Biochemist: What surface of the target does this nanobody cover?

Structural biologist: A mostly helical face of a GTP-binding protein from Eubacteriales, with hydrophobic side chains bordered by charged and polar ones. All structures and binding outcomes here are computed rather than measured.

Biochemist: The target sequence is: MAKKGITVGLNINNKSEDFNELMIELENLCSACDIDVVGSITQNAKQVNRAFYIGTGKVEEILNLIKKENIEIVIFYNELSTSQLKNLEEKLNCEIIDRTALILDIFAQRAKN

The starting nanobody is: QVQLQESGGGLVQAGGSLRLSCAASGTTLRFSLTGWYRQAPGKEREFVAAIVRTGDTYYADSVKGRFTISRDNAKNTVYLQMNSLKPEDTAVYYCAVIVFPNSRRGYDDYWGQGTQVTVSS

Here is the predicted structure of the unmutated complex.
């Protein structure tokens, strides 16, 4: 049974020339872990928010989308600190994982099959 | 048709090193997820290491600092460098690839036949 999810990514200082392609890859990774991605949020930024990684305005935008679309999981392309993950889970009241956790889950699932 | 061929296994003394190879045909490993798994007799198969499209690498806690996964895109081959080997590393090692087709949604899983690694005390 697939979880309904959205992907989120920040392209810091446009460092990733193929950022859209990387976000498509993130969606593919989600499908390998039985996540049904129904939306994607990207932003160019010069720096990250210490508490949430993304800006507080973007956090509110995502919260509204979670409520509107009944989103179960949010997947960040970028690696989040432990405190950023905790803060986002509390604010969004939703499962939050980053790309590293997603990839490890994919491979853990294949170990048991 | 995708085929994976593992090689480089063998018998080695504890503390020694081996390098496993996984050569692929029918798919380009650069655009795929490639992982190494291992299974000892009577035990569950376990994840060892993985490399993704971006070149980022991931490791099971039991092998961190001792094993290194890498990819040679020109040879379409993924390697597992195993250092400081212990008897508990004894297992059949499998290469596995997850392919995401450009033309459709979804993914395909492919597995090699395995290569035996035996670490003597």
């Amino acid at each position: 049974m697939a979880k309904k999810g959205i992907t989120v990514g920040l392209n810091i200082n446009n460092k990733s020339e193929d950022f859209n392609e990387l976000m498509i890859e993130l969606e593919n990774l989600c499908s390998a872990c039985d996540i049904d991605v129904v939306g994607s949020i990207t932003q160019n930024a010069k720096q990250v928010n210490r508490a949430f990684y993304i800006g507080t305005g973007k956090v509110e935008e995502i919260l509204n989308l979670i409520k509107k679309e009944n989103i179960e999981i949010v997947i960040f392309y970028n690696e989040l600190s432990t405190s950023q993950l905790k803060n986002l889970e509390e604010k969004l009241n939703c499962e939050i994982i980053d790309r590293t956790a997603l990839i490890l889950d994919i491979f853990a699932q294949r170990a048991k099959n | 048709q995708v085929q994976l061929q593992e090689s480089g296994g063998g018998l080695v003394q504890a503390g020694g090193s081996l390098r496993l190879s996984c050569a692929a045909s029918g798919t380009t490993l650069r655009f795929s997820l490639t992982g190494w798994y291992r299974q000892a007799p009577g035990k569950e198969r376990e994840f060892v290491a993985a490399i993704v499209r971006t070149g980022d690498t991931y490791y099971a806690d039991s092998v961190k600092g001792r094993f290194t996964i890498s990819r040679d895109n020109a040879k379409n081959t993924v390697y597992l460098q195993m250092n400081s080997l212990k008897p508990e590393d004894t297992a059949v090692y499998y290469c596995a690839v997850i392919v995401f087709p450009n033309s459709r949604r979804g993914y395909d899983d492919y597995w090699g036949q395995g290569t035996q690694v035996t670490v003597s005390s």

Numbering runs sequentially along each chain, without an antibody scheme. How do they meet?

Structural biologist: Binder L33, Y37, F47 and A50 surround target F107. The binder's CDR2 loop covers target R99, T100 and I103, while CDR3 reaches target N28 to A32 and R110. Each candidate is built on and compared with the reference, the best design so far.

Biochemist: What happens with L33E+T54W+D56V?

Structural biologist: Predicted affinity decreases sharply, and no reliable pose emerges. In the reference, binder L33 lies against target L29 and F107, while T54 and D56 engage target R99. Putting a charge in a hydrophobic patch and removing the arginine's polar partners could both hurt.

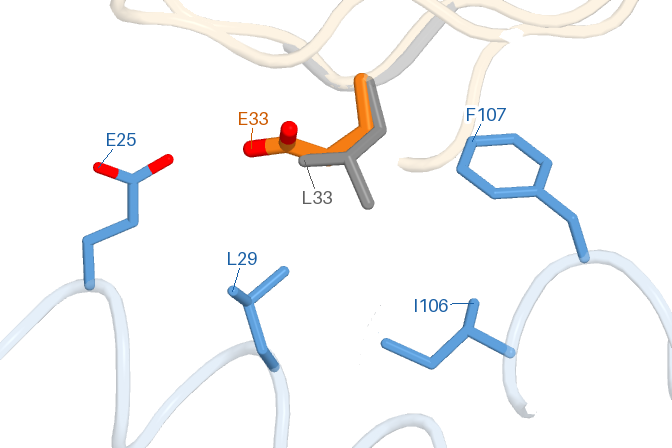
L33E laid onto the reference pose near target L29 and F107, with the old side chain gray, the new one orange and target residues blue. These views use one predicted model apiece and draw its polar contacts as dashes; a bond that most other predictions lack is treated as absent in the text.

Biochemist: And T34I+R53Y+Y107V?

Structural biologist: Predicted affinity is about the same, so the reference stays. Binder position 34 still only grazes target F107. Y53 loses the salt bridge to target E21 but stays against E25, and V107 keeps target A32 while giving up S31 and R110. Those lost contacts may be worth little, or the swaps may offset one another.

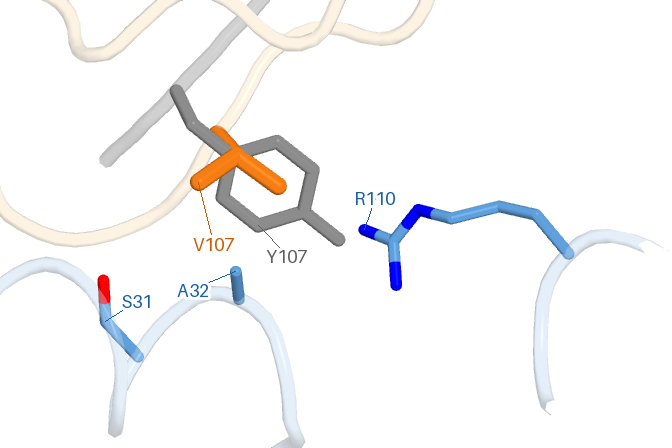
Y107V beside target S31, A32 and R110.

Biochemist: What about P101L alone?

Structural biologist: It leaves predicted affinity essentially unchanged and isn't kept. Neither proline nor leucine at this CDR3 position makes lasting contact with the target.

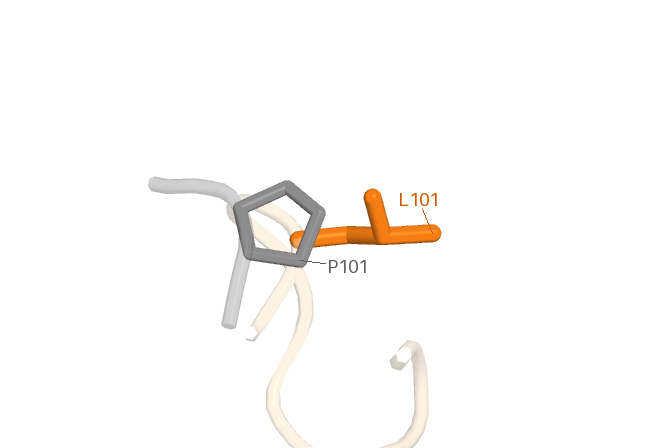
P101L, with no target residue close enough to draw.

Biochemist: How does R30E+P101L+Y107W fare?

Structural biologist: Predicted affinity increases, and this becomes the reference. Binder positions 30 and 101 stay off the target. Where Y107 touched target S31, A32 and R110, W107 lies against N28, L29 and A32 and hydrogen-bonds to S31 and the N28 backbone. Its broad ring and NH donor plausibly suit this partly polar patch, although the swap isn't isolated. Binder I98 also gains contact with target F107.

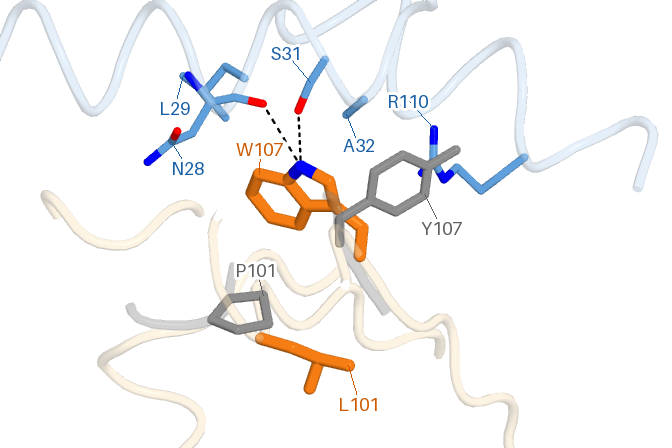
Y107W and P101L, shown with target N28, L29, S31, A32 and R110.

Biochemist: What does D109E do?

Structural biologist: It brings a large decrease in predicted affinity. In CDR3, either acid rests against target R110 and forms a salt bridge. However, binder W107 loses its hold on target N28, and I98 leaves target F107. The extra methylene may displace the loop, and a new bridge from binder R104 to target E27 evidently doesn't compensate.

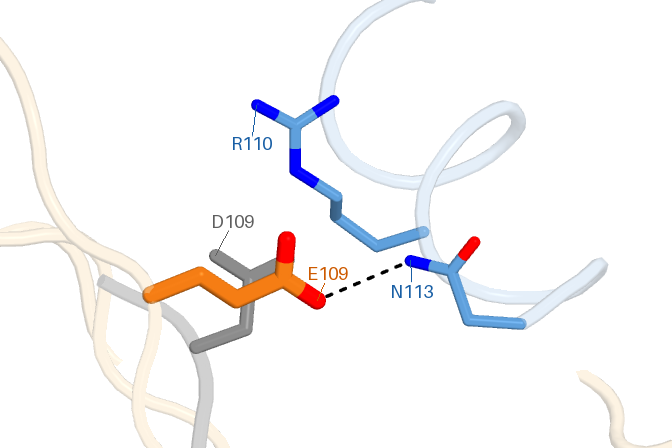
D109E beside target R110 and N113.

Biochemist: And R53E+D56V+I98V?

Structural biologist: Predicted affinity decreases steeply. Binder R53, paired with target E25 in this reference, becomes an acid facing an acid. V56 cannot bridge to target R99, and the shorter V98 loses target F107 and R110. W107 also slips off target N28 and L29. Any of these could contribute.

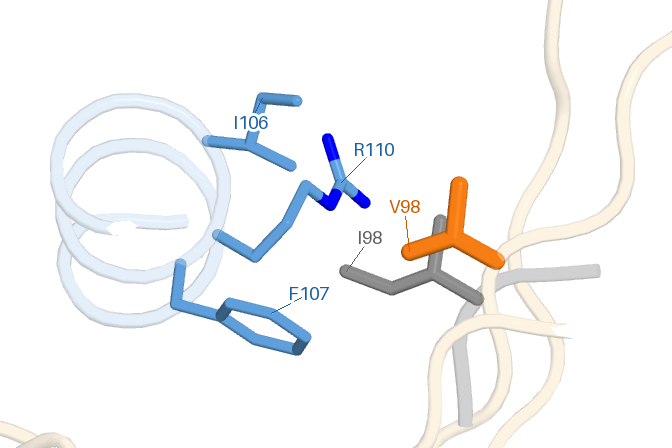
I98V with target I106, F107 and R110.

Biochemist: What about I98M?

Structural biologist: Predicted affinity increases, making this the new reference. Binder M98, in CDR3, keeps isoleucine's contacts with target F107 and R110 and also reaches I106. A longer, flexible, unbranched side chain probably fits this hydrophobic space better.

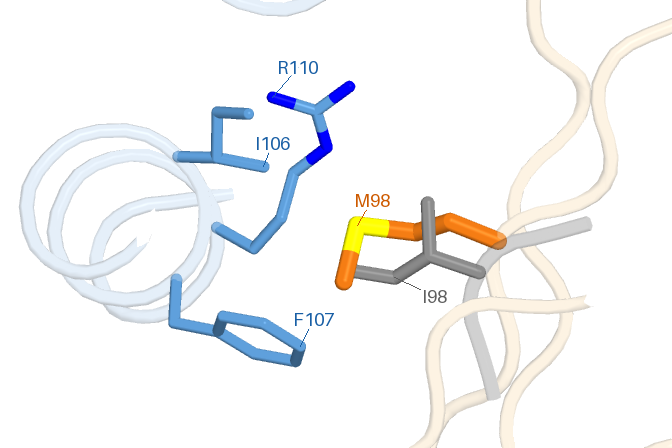
I98M with target I106, F107 and R110.

Biochemist: How does L33I+A50Y+D109A come out?

Structural biologist: There is a large decrease in predicted affinity, and the pose shifts. Binder I33 trades target L29 and F107 for I103. Y50 contacts target T100, I103 and L104, whereas alanine sat against F107. A109 still touches target R110 but has no charge to pair with it, and framework Y37 loses its hydrogen bond to the target F107 backbone. The bulky tyrosine may push the binder out of place, though the swaps can't be separated.

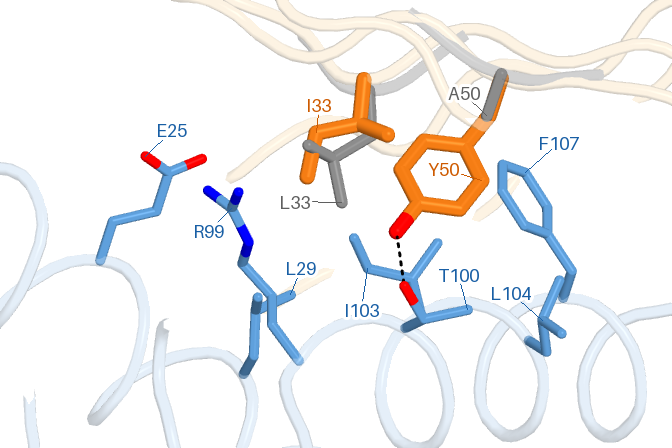
L33I and A50Y near target L29, T100, I103 and F107, with the old binder laid onto the new pose.

Biochemist: And S32L+M98T+W107Y?

Structural biologist: Predicted affinity decreases greatly. Binder position 32 stays clear of the target. T98 merely brushes target R110, losing I106 and F107, while Y107 touches target S31 and A32 without tryptophan's hydrogen bonds or its contact with N28 and L29. Both CDR3 side chains shrink, probably leaving the surface poorly covered.

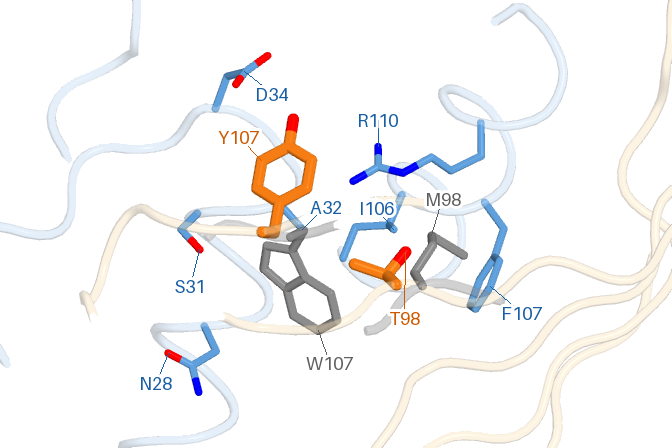
W107Y and M98T near target N28, S31, A32, F107 and R110.

Biochemist: What does F100Y change?

Structural biologist: Predicted affinity holds about level, so the binder keeps F100. Both rings lie against target N28, and tyrosine adds a hydrogen bond to it. That bond may do little more than replace one to water.

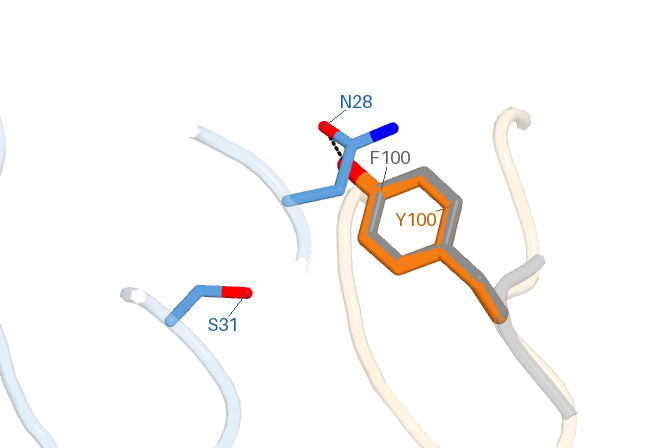
F100Y beside target N28 and S31.

Biochemist: And Y58E?

Structural biologist: Here predicted affinity decreases. Glutamate at this CDR2 position still touches target T100, I103 and L104, and adds a hydrogen bond to T100. The patch is largely hydrophobic, so an aromatic ring probably suits it better than a charge that must shed water.

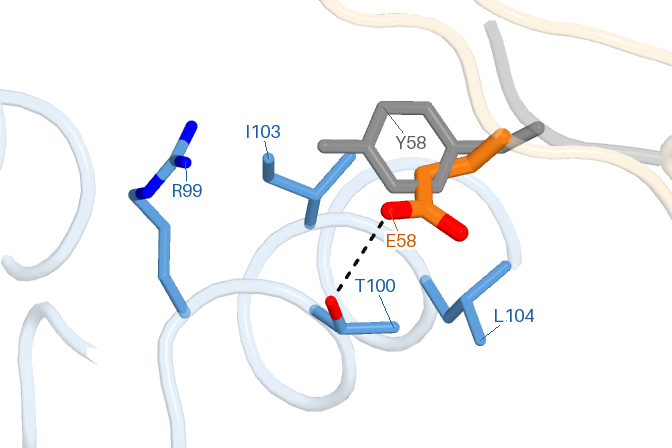
Y58E with target R99, T100, I103 and L104.

Biochemist: What happens with L33K+D56G+D109Y?

Structural biologist: A steep decrease in predicted affinity, with no trustworthy pose. The swaps remove the acids that paired with target R99 and R110, and put a charge where binder L33 met target L29 and F107. Their new contacts can't be read.

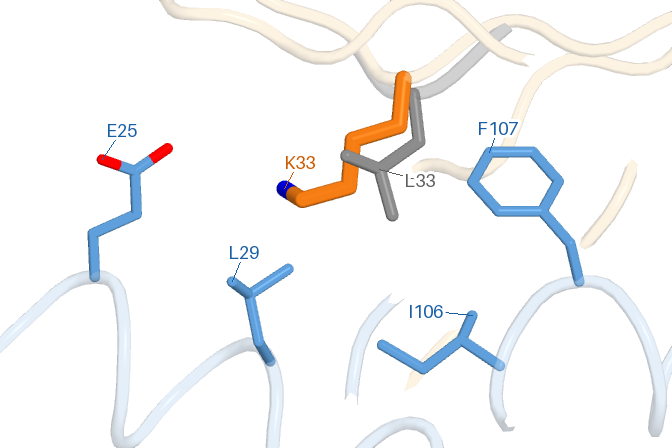
L33K laid onto the reference pose near target E25, L29, I106 and F107.

Biochemist: How about T28I+T34V+N102G?

Structural biologist: Predicted affinity increases, and all three swaps enter the reference. Binder positions 28 and 102 have no stable target contact before or after, and V34 skims target F107 as threonine did. Neighboring L33 gains target I106, so the loops may settle differently, but the swapped residues' own contacts don't explain the gain.

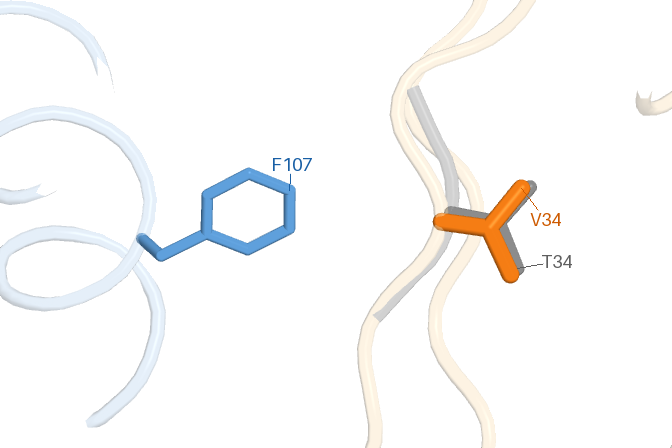
T34V beside target F107.

Biochemist: What does W107L do?

Structural biologist: Predicted affinity decreases sharply. Leucine keeps only target A32, losing the packing against N28 and L29 and the hydrogen bonds to N28 and S31. Framework R45 also lets go of the backbone at target A111 and N113. This single swap shows tryptophan's importance in this reference, and suggests that hydrophobicity alone is not enough.

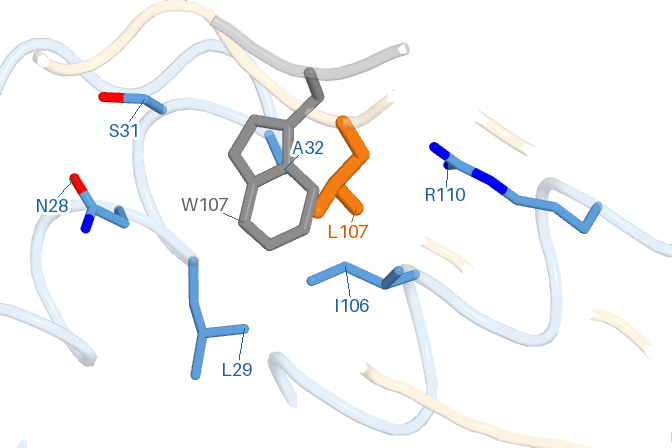
W107L with target N28, L29, S31 and A32.

Biochemist: And V34T+M98T+W107H?

Structural biologist: The decrease in predicted affinity is large. Binder position 34 remains marginal, and T98 leaves target F107, only grazing A32 and R110. H107 touches target A32 and hydrogen-bonds to R110, but loses N28, L29 and S31. Binder R53 also loses its bridge to target E25. Histidine's smaller ring seems unable to span tryptophan's site, though it isn't tested alone.

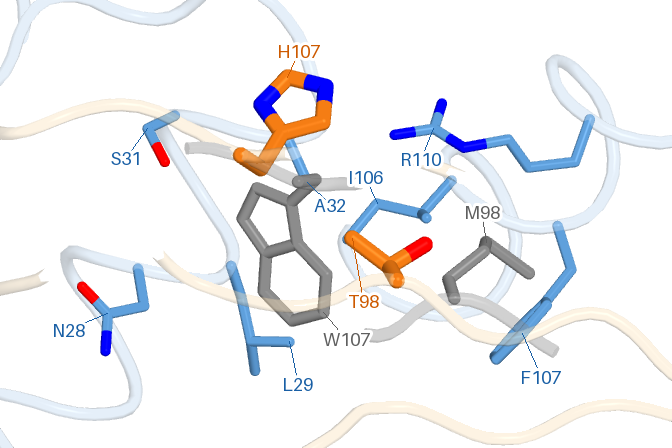
W107H and M98T near target N28, L29, A32, F107 and R110.

Biochemist: What about V52P+D56P+Y58R?

Structural biologist: Predicted affinity decreases substantially. Binder P52 keeps valine's contact with target I103, but P56 loses the salt bridge to target R99. R58 gives up target I103, stays against T100 and L104, hydrogen-bonds to T100 and bridges to E79. The new polar contacts apparently don't cover the losses, and the prolines may also strain CDR2.

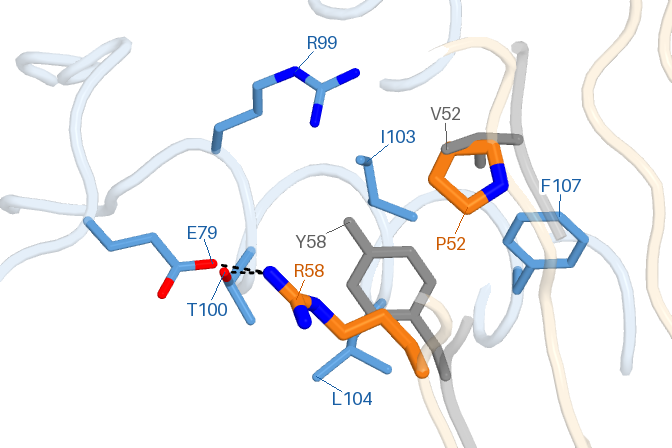
Y58R and V52P near target E79, T100, I103 and L104.

Biochemist: How does L33V+T54Q+Y58N fare?

Structural biologist: Predicted affinity decreases heavily, and the pose is too uncertain to interpret. In the reference, binder T54 hardly meets target R99, whereas L33 covers target L29, I106 and F107, and Y58 covers T100, I103 and L104. Shrinking both packing residues is a plausible cause.

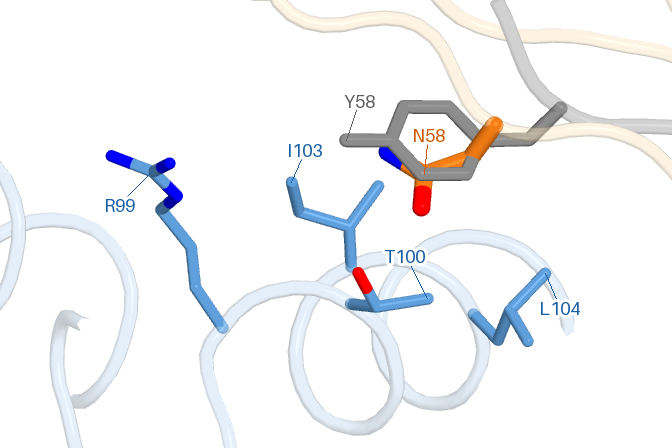
Y58N with target R99, T100, I103 and L104.

Biochemist: And L33A+Y58G+D109E?

Structural biologist: Again predicted affinity decreases greatly, and the binder shifts. Its A33 retains only target F107, G58 scarcely reaches target T100 and L104, and E109 loses the salt bridge to target R110. Framework R45 also loses its backbone hydrogen bonds. Too little side chain may remain to hold the pose.

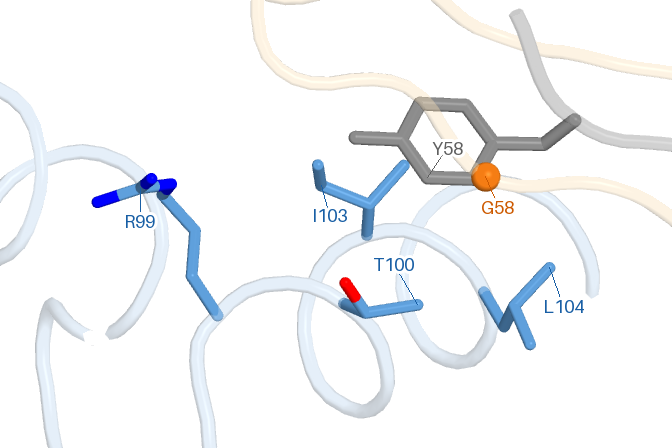
Y58G with target R99, T100, I103 and L104.

Biochemist: What does D109E do alone on this reference?

Structural biologist: Predicted affinity decreases, though less than when this swap was made earlier. Glutamate keeps the salt bridge to target R110 but no longer lies against it, while binder M98 picks up target I106. Both single-swap comparisons favor aspartate, which suggests that length matters as well as charge.

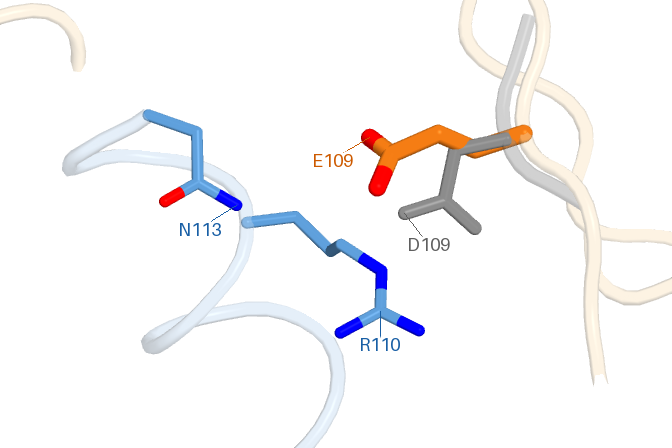
D109E beside target R110 and N113.

Biochemist: Which design is best overall?

Structural biologist: The one carrying T28I+R30E+T34V+I98M+P101L+N102G+Y107W. Its modelled interface is confident, and predicted affinity increases greatly over the start.

Its sequence is: QVQLQESGGGLVQAGGSLRLSCAASGTILEFSLVGWYRQAPGKEREFVAAIVRTGDTYYADSVKGRFTISRDNAKNTVYLQMNSLKPEDTAVYYCAVMVFLGSRRGWDDYWGQGTQVTVSS

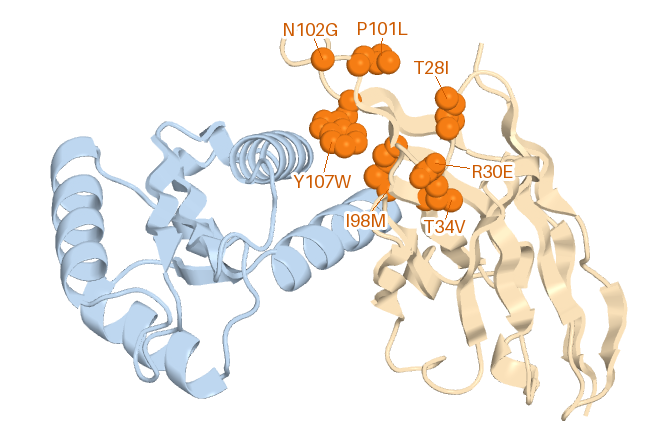
The final complex, with the target pale blue, the binder pale orange and the side chains that differ from the start as orange spheres.

Biochemist: So what does this target want from a binder?

Structural biologist: The predictions favor a hydrophobic enclosure around target F107, made by binder L33, Y37, F47, A50 and M98. Methionine beats isoleucine at 98, although its contact with target I106 comes and goes. They also favor aromatic rings on either side: binder W107 across target N28, L29, S31 and A32, and Y58 over target T100, I103 and L104.

Around that core, the best model pairs binder D109 with target R110, D56 with target R99, and R53 with target E25, while framework R45 holds the target backbone at R110, A111 and N113. Single swaps support M98, W107, Y58 and D109. The case for L33, A50, R53 and D56 rests on combined swaps, and the framework contacts are untested.

The predictions disfavor leucine at binder 107, glutamate at 58 or 109 and, less certainly, short side chains at 98, bulk at 50 and replacing L33. An extra hydrogen bond or salt bridge is not enough by itself: the favored designs keep the hydrophobic face covered, with opposite charges paired at its rim.